# A nanobody against the strand and loops of a bacterial N-acetyltransferase

An isoleucine on a β-strand marks the middle of this site, offering a binder both a greasy side chain to cover and a backbone to hydrogen bond with. It belongs to an N-acetyltransferase, possibly just one domain of it, from the Bacteroidota/Chlorobiota group. All structures and outcomes here come from a prediction model, and real binding may differ.

Target: MIEQKKIELDFVVDALTNSIRNTISGDSFRTEVLRLTKNDLKQITKKNGWNFNWKTELENNIKEVYKLTIVGNPNIVQGLVSLTKNSDHVYMDLLENAPFNLGRNKLYEGVAGNLVAYACKISFQKGFEGYVSFTAKTQLIEHYQKSLNAINIGGQLMIINTLSANTLIDKYFKNE

Starting nanobody: EVQLVESGGGLVQAGGSLRLSCVASGIEFGSMIPAWYRQPPGNERDWVATILRRVTYYADSVKGRFTVSRDNAKNTLYLQMNSLEPEDTATYYCWDKHRKIWGQGTLVTVSS

Folding the sequences together gives this model.
């Protein structure tokens, strides 16, 4: 069997804003989402605190890997998402905050929410009506129901439907 | 009112096949995200398969052996079960998340 086991996502949504906020200064910064490049992989290492192998994700030809950056600082990766476009919705394969955006001493908040909203944006752009699915760790199912209005549709499988995807797009991209 | 009625269960020898059906009434089937669950004797109800639009998802224990499908014109959800094992013995249910309703179930018994 060549079927790959789905990664159970465990990211935390801490804020739903149209930017990311520096937790020290309180300032908010506009973001942009760009395709991850091979050069970006130099900073995305286990030595630098990243827990997943993003080189493997980037080299998988069915996946699209995106980085979240602050406008004006495109070389500093704030977080990553890997997406697979199925025939009629987007599957979110993996999402990871940069190590400095984790825990109680995180530098920026709002990173994961921006990346999930971007997945929804891709779904709309492809004509998939905002549908995004993902596999959640069991203990985070309730968290995603509350923070993303995601719906559990069997086992650990979650979806963000059109209505919820529109809400996320409005929060993250409404002045575009 | 919404009703889900499963059929097609029965006794089958290991290695055999069965096709289950679930007919939905009182609802537009195309608005559902339909799923199959099963409850082995004396155990909790386990997820089996879900159709999200036209893409199918399966529990690891049934992947490659079971195929879920639907016919929206007939308001019917199907579960094709091949290479059946004694561990597949269970009451099989179809389910509608939005109305939190279950069908009556159809018993599948797999003998060795």
């Amino acid at each position: 069997m060549i079927e790959q086991k789905k990664i159970e996502l465990d990211f935390v949504v801490d804020a739903l804003t149209n930017s990311i906020r520096n937790t020290i200064s309180g300032d908010s910064f506009r973001t942009e989402v760009l395709r991850l490049t091979k050069n970006d992989l130099k900073q995305i290492t286990k030595k630098n605190g990243w827990n997943f192998n993003w080189k493997t994700e980037l080299e998988n030809n069915i996946k699209e890997v995106y980085k979240l950056t602050i406008v004006g600082n495109p070389n500093i990766v704030q977080g990553l998402v890997s997406l697979t476009k199925n025939s009629d919705h987007v599957y979110m394969d993996l999402l990871e905050n940069a190590p400095f955006n984790l825990g109680r001493n995180k530098l920026y908040e709002g990173v994961a929410g921006n990346l999930v909203a971007y997945a929804c944006k891709i779904s709309f752009q492809k004509g998939f009506e905002g549908y995004v699915s993902f596999t959640a760790k069991t203990q985070l199912i309730e968290h995603y129901q509350k923070s993303l209005n995601a719906i559990n549709i069997g086992g650990q499988l979650m979806i963000i439907n059109t209505l919820s995807a529109n809400t996320l797009i409005d929060k993250y991209f409404k002045n575009e | 009112e919404v009703q889900l009625v499963e059929s097609g269960g029965g006794l089958v020898q290991a290695g055999g096949s069965l096709r289950l059906s679930c007919v939905a009434s009182g609802i537009e089937f195309g608005s559902m995200i339909p799923a199959w669950y099963r409850q082995p004797p004396g155990n909790e109800r386990d997820w089996v398969a879900t159709i999200l639009r036209r893409v199918t998802y399966y529990a690891d224990s049934v992947k490659g052996r079971f195929t879920v499908s639907r016919d929206n014109a007939k308001n019917t959800l199907y579960l094709q079960m091949n290479s059946l094992e004694p561990e597949d013995t269970a009451t099989y249910y179809c389910w509608d998340k939005h109305r939190k309703i279950w069908g009556q179930g159809t018993l599948v018994t797999v003998s060795s």

Numbering is sequential along each chain, with no antibody scheme. The isoleucine is the target's Ile153, with Ile151, Leu157, Ile159 and Ser133 also on strands, and Asp88, His89, Glu129 and Tyr131 in loops. The nanobody meets them mainly through CDR2. Each design is compared with its parent, the best design up to that point.

## CDR2 across the strands and loops

L52F, in CDR2, gives higher predicted affinity. The binder's Leu52 lies against target His89, Tyr131, Ile153 and Ile159, and phenylalanine touches the same four, plausibly filling this aromatic and aliphatic patch more fully. Binder Lys97 in CDR3 also gains a hydrogen bond to the backbone of target Asn152. This design becomes the parent.

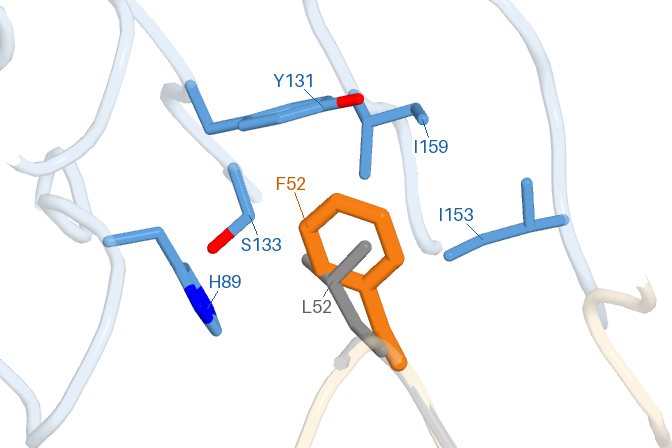
L52F among target His89, Tyr131, Ile153 and Ile159, with the old side chain gray, the new one orange and target residues blue. Only one of the repeated predictions is pictured each time, with dashes for its possible hydrogen bonds; the description keeps to bonds found in a majority of the models.

With R53K+Y57H, both in CDR2, predicted binding is weaker. Binder Arg53 forms a salt bridge with target Glu129 and hydrogen bonds to the backbones of Asp88 and Phe128, whereas lysine only rests against Asp88 and Tyr131. Binder Tyr57 hydrogen bonds to target His89 and Ser133 and touches Tyr91 and Leu157, but histidine keeps just Leu157. Either loss could be responsible, and the parent stays.

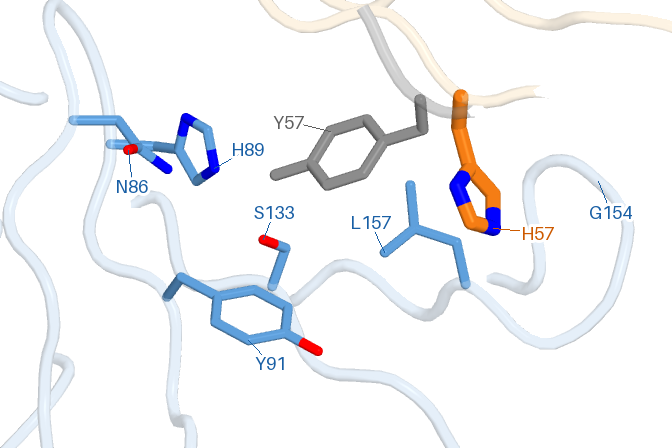
Y57H near target His89, Tyr91, Ser133 and Leu157.

I33L+F52N is predicted to be severely damaging and is dropped. The model cannot place this nanobody with confidence, so there are no new contacts to read. In the parent, Ile33 of CDR1 and Phe52 both cover target Ile153. Reshaping one and turning the other into a small polar amide may spoil that cover.

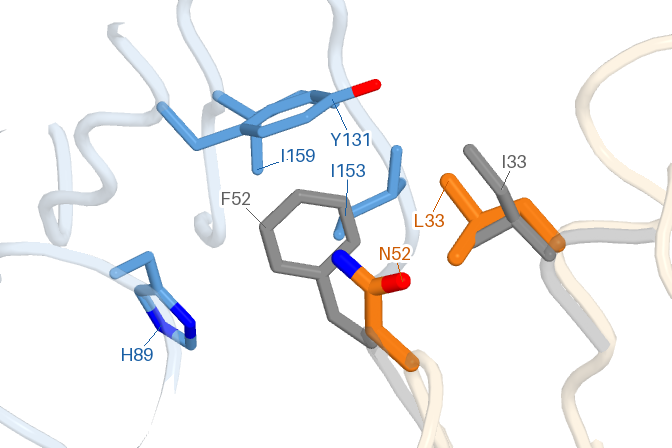
F52N+I33L laid onto the parent's pose, beside target His89, Tyr131, Ile153 and Ile159.

Predicted affinity is far lower for T50S+R53G, which is also discarded. The parent's Thr50, in CDR2, touches target Ile153 and hydrogen bonds to its backbone. Serine keeps a hydroxyl but lacks the methyl, while glycine removes everything Arg53 extends toward target Asp88 and Glu129. No reliable complex emerges to tell the effects apart.

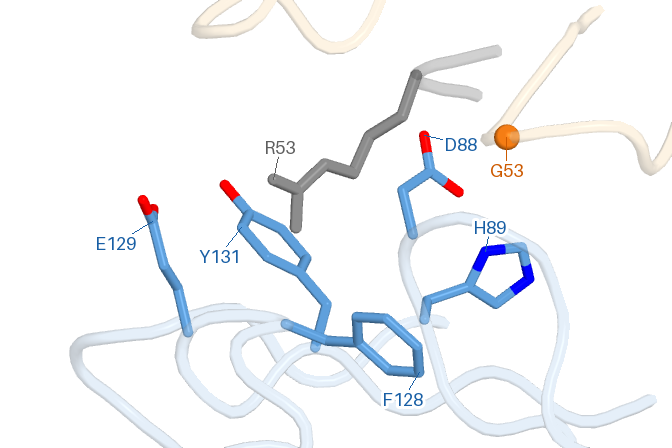
R53G beside target Asp88, Phe128, Glu129 and Tyr131.

E28D+F52L is predicted to destabilize the complex, so Phe52 is retained. Binder position 28, in CDR1, has no lasting target contact as either acid. Leu52 reaches the same four target residues as phenylalanine, so the contacts alone don't explain the drop, though it agrees with the earlier preference for the ring.

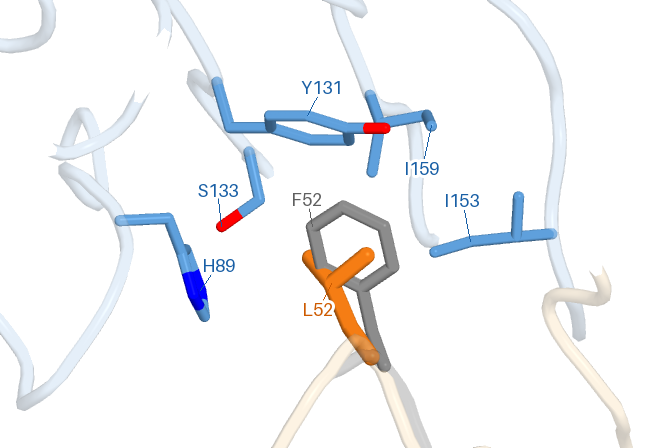
F52L among target His89, Tyr131, Ile153 and Ile159.

For F52Y+R54K, predicted binding is much weaker, and the parent stands. The binding geometry becomes uncertain. Arg54 in CDR2 holds target Asp88 through its own backbone, which lysine could also do. That casts suspicion on the hydroxyl added to the binder's ring at 52, next to two target isoleucines, but neither substitution is isolated.

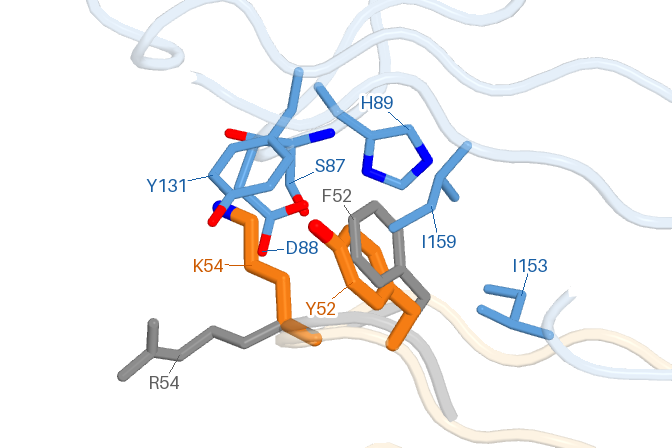
F52Y+R54K laid onto the parent's pose, with target Asp88, His89, Tyr131, Ile153 and Ile159.

## Around the target's Ile153

F52D+K97F lowers predicted affinity and is not kept. The nanobody shifts, and its Asp52 hydrogen bonds to target Tyr131 and touches Ile159 but leaves His89 and Ile153. Binder Phe97 still meets Ile153, without Lys97's contact with Ile151 or its bond to the Asn152 backbone. Framework Trp47 gains a bond to the backbone of target Ile153, while binder Ile33 loses that residue and Arg53 loses its bond to the Asp88 backbone. The new contacts apparently fall short of replacing the old.

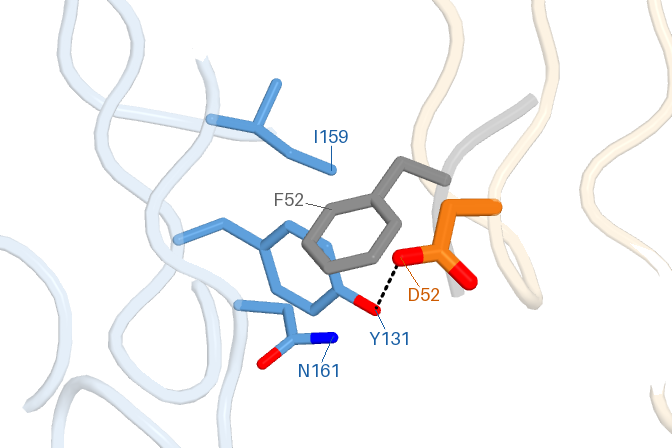
F52D near target Tyr131, Ile159 and Asn161, with the old binder laid onto the new pose.

T50E+V55E is predicted to destabilize the complex greatly and is set aside. No dependable binding mode is found. In the parent, Thr50 sits against target Ile153, and Val55 of CDR2 against target Asn86 and His89. Burying a carboxylate by the isoleucine could be costly, as could adding negative charge near the target's Asp88 loop.

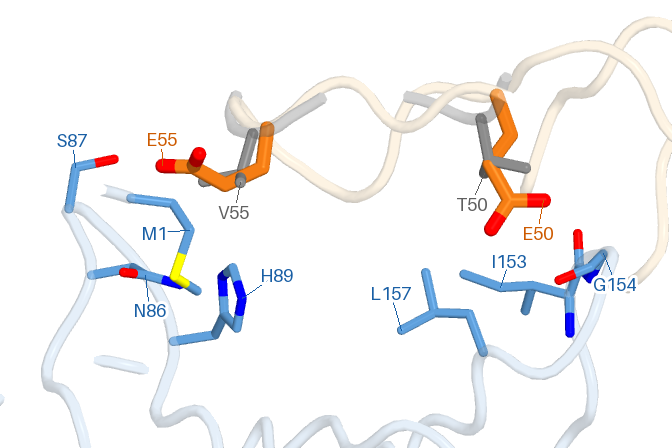
V55E+T50E with target Asn86, His89, Ile153 and Leu157.

T50L+K97T is predicted to be tolerated, with essentially no change, so the parent remains. Binder Leu50 gives up the hydrogen bond to the backbone of target Ile153 but spreads over Ile153, Gly154 and Leu157. Binder Thr97 now bonds to the Ile153 backbone, in place of Lys97's bond to Asn152. The extra nonpolar contact and the relocated bond may offset the losses.

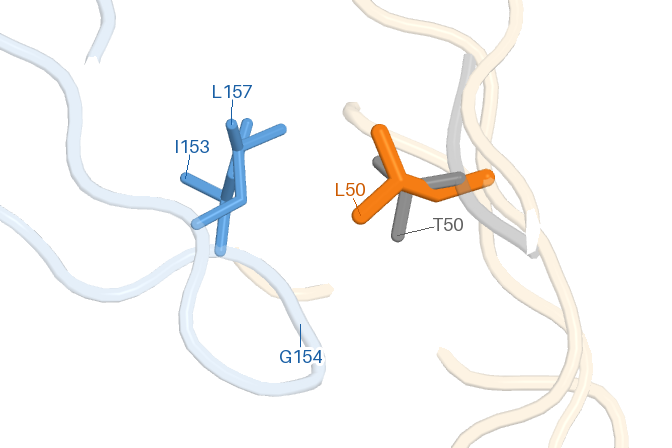
T50L against target Ile153, Gly154 and Leu157.

## The target's acidic loops

F52L+R53W makes predicted binding far weaker and goes no further. The model settles on no trustworthy arrangement. Leucine at binder position 52 has already proved compatible with a docked complex, so tryptophan is the likelier cause. It is bulky and neutral, and cannot reproduce Arg53's salt bridge with target Glu129.

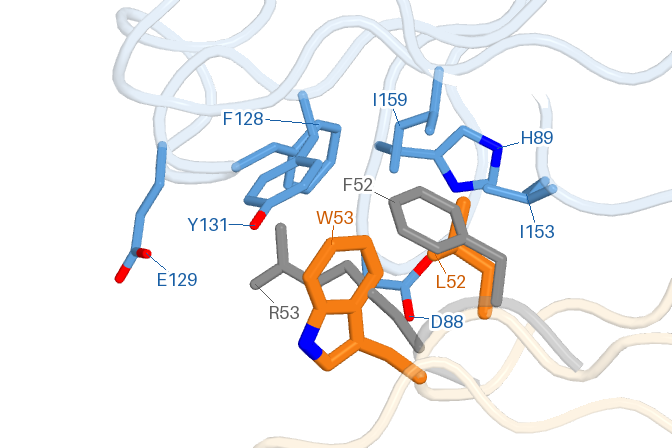
R53W+F52L with target Asp88, Glu129, Tyr131, Ile153 and Ile159.

R54G+R99N is predicted to be advantageous. Binder Gly54 keeps the backbone hydrogen bond to target Asp88, so that contact needs no arginine side chain. Position 99, in CDR3, makes no persistent target contact before or after. Glycine might let CDR2 bend more comfortably, but the contacts don't account for the gain, and it can't be assigned to either substitution. Both pass into the new parent.

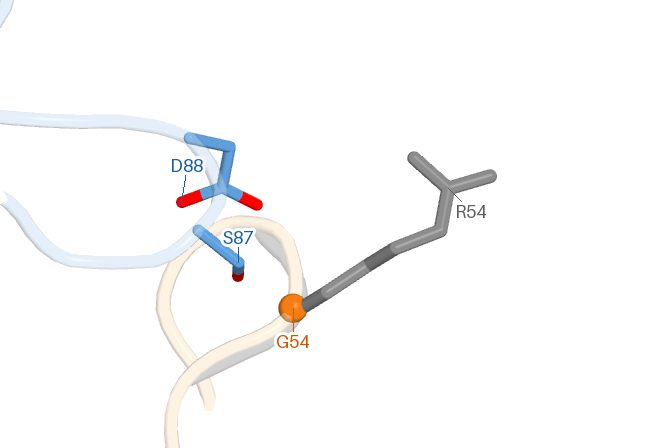
R54G next to target Ser87 and Asp88.

## The surface by His89, Ser133 and Leu157, and its neighbors

With Y57T, predicted affinity falls sharply, and the parent is unchanged. Threonine keeps only target Leu157, and looks too short to make the binder tyrosine's hydrogen bonds to His89 and Ser133 or to reach Tyr91. The nanobody repositions, and although its Arg53 picks up target His89 and the Phe128 backbone, its Gly54 loses the bond to Asp88.

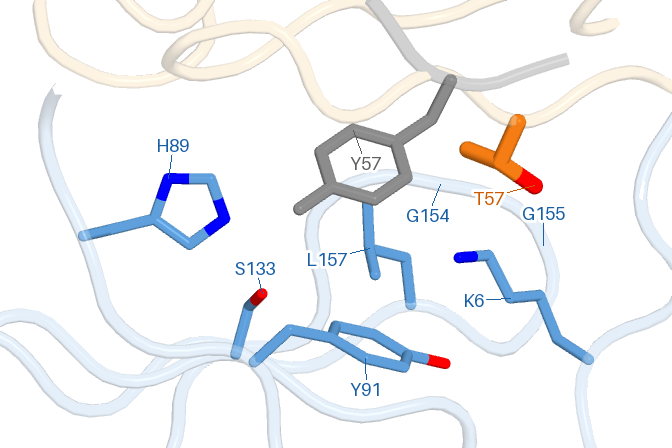
Y57T near target His89, Tyr91, Ser133 and Leu157.

R53Y is predicted to be highly damaging by itself and is rejected. In this parent, Arg53 forms salt bridges with both target Asp88 and Glu129, bonds to the Asp88 backbone and leans on Tyr131. With tyrosine, the docking is no longer credible. An aromatic ring with a hydroxyl seems a poor substitute for a positive charge between two acids.

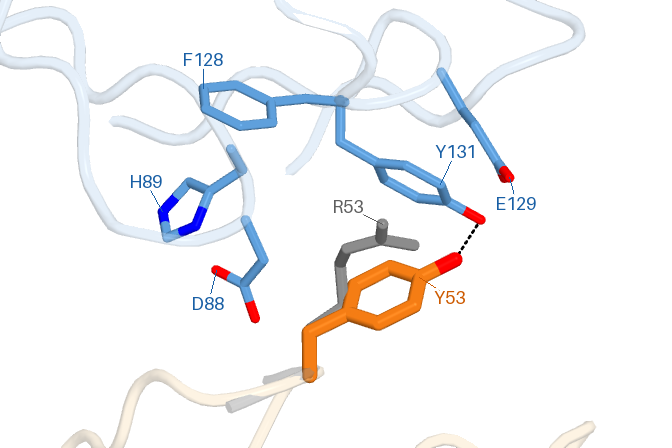
R53Y beside target Asp88, Glu129 and Tyr131.

Y57F leaves predicted binding much weaker, so it is not adopted. The only thing removed is the binder's hydroxyl, the group able to hydrogen bond with target His89 and Ser133, yet the model can no longer orient the nanobody reliably. This suggests that the position needs a polar anchor as well as a ring.

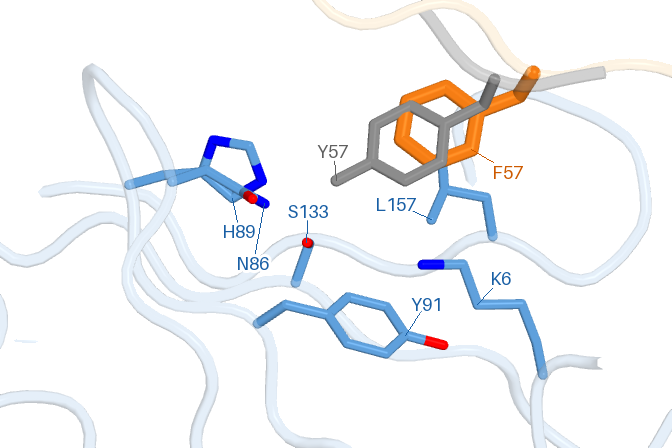
Y57F near target His89, Tyr91, Ser133 and Leu157.

F52Y+Y57F is predicted to destabilize the complex substantially, and the parent carries on. Here the nanobody docks in a displaced position. Its Tyr52 hydrogen bonds to target Asn161 and touches Tyr131, Ile151 and Ile159, leaving His89 and Ile153. Its Phe57 meets target His89, Ser133, Ile153, Leu157 and Ile159 but forms no hydrogen bond, and its Arg53 loses the bond to the Asp88 backbone. Broader contact evidently doesn't make up for what is lost.

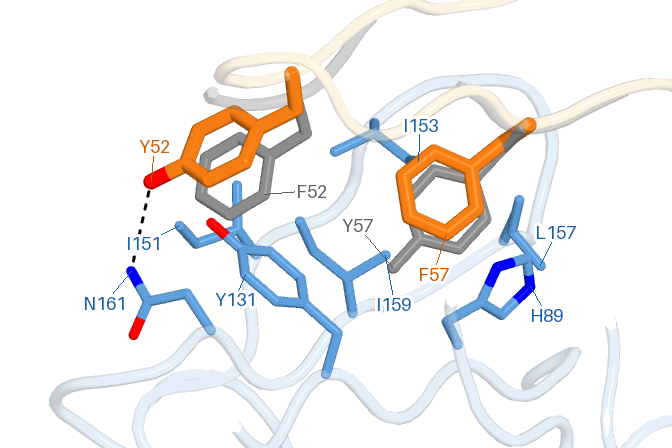
Y57F+F52Y with target His89, Tyr131, Ile153, Leu157 and Asn161, the old binder laid onto the new pose.

Predicted affinity is much lower with F52M, which is left behind. Methionine is hydrophobic, yet it yields no convincing complex where the binder's Phe52 had joined target His89, Tyr131, Ile153 and Ile159. Since leucine does dock, shape may matter, with a slender, flexible chain fitting less well than a branched one or a ring.

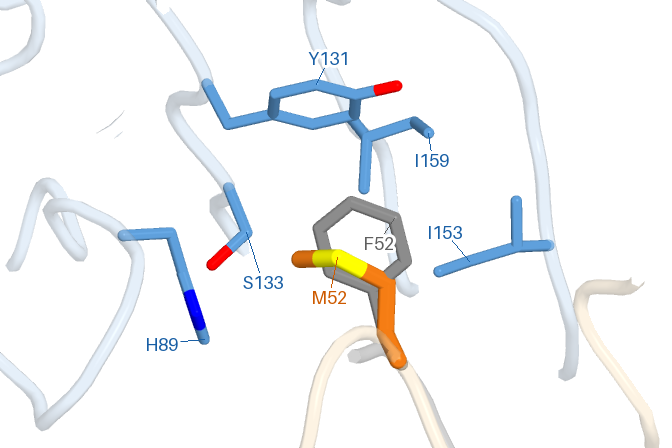
F52M among target His89, Tyr131, Ile153 and Ile159.

Y57H+K97H is predicted to stabilize the complex. The nanobody shifts, and its His57 trades the tyrosine's bonds to target His89 and Ser133 for one to the Gly154 backbone, while staying on Leu157. Binder His97 keeps the bond to the backbone of target Asn152 and moves from Ile151 to Ile153. Binder Val55 loses target Asn86. His57 made no hydrogen bond in the earlier R53K+Y57H design, so its new anchor may help, although the two histidines can't be credited separately. Both are kept.

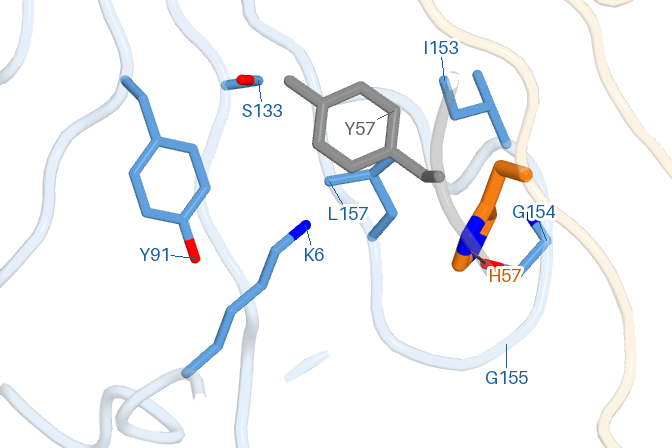
Y57H near target Ser133, Ile153, Gly154 and Leu157.

## What this target wants from a binder

That last design is the best overall. It carries L52F+R54G+Y57H+K97H+R99N, with a confidently modelled interface and far higher predicted affinity than the start.

Final nanobody: EVQLVESGGGLVQAGGSLRLSCVASGIEFGSMIPAWYRQPPGNERDWVATIFRGVTHYADSVKGRFTVSRDNAKNTLYLQMNSLEPEDTATYYCWDHHNKIWGQGTLVTVSS

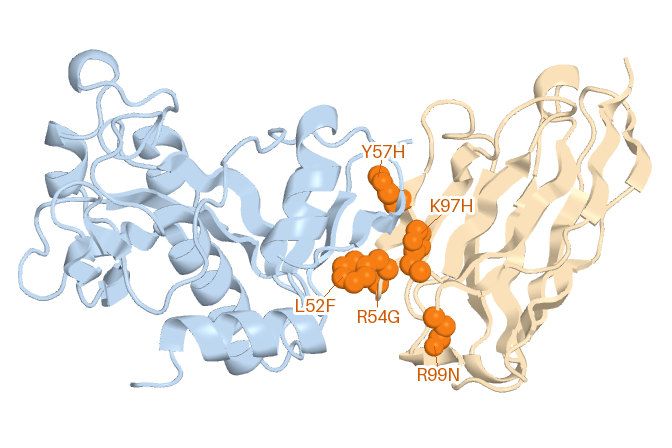
The whole final complex, with the target pale blue, the binder pale orange and side chains that differ from the start as orange spheres.

The predictions favor phenylalanine at binder position 52, against target His89, Tyr131, Ile153 and Ile159. Leucine is weaker and methionine much weaker, and every design with a polar residue there loses ground, though always alongside another substitution. They also favor arginine at 53, facing target Asp88 and Glu129, as no design replacing it holds up. Position 54 binds Asp88 through its backbone, and glycine suffices.

Binder position 57 appears to want a ring that both touches target Leu157 and makes a hydrogen bond: tyrosine to His89 and Ser133, or histidine to the Gly154 backbone, as seen together with His97. Positions 50 and 97 allow more latitude. Thr50 with His97 gives hydrogen bonds to the backbones of target Ile153 and Asn152, and Leu50 with Thr97 is tolerated in an earlier parent. Framework Trp47 covers target Gly154 and Gly155.

On these predictions, avoid losing the arginine at 53, putting methionine or a polar group at 52, using phenylalanine or threonine at 57, and placing acids at 50 and 55 together.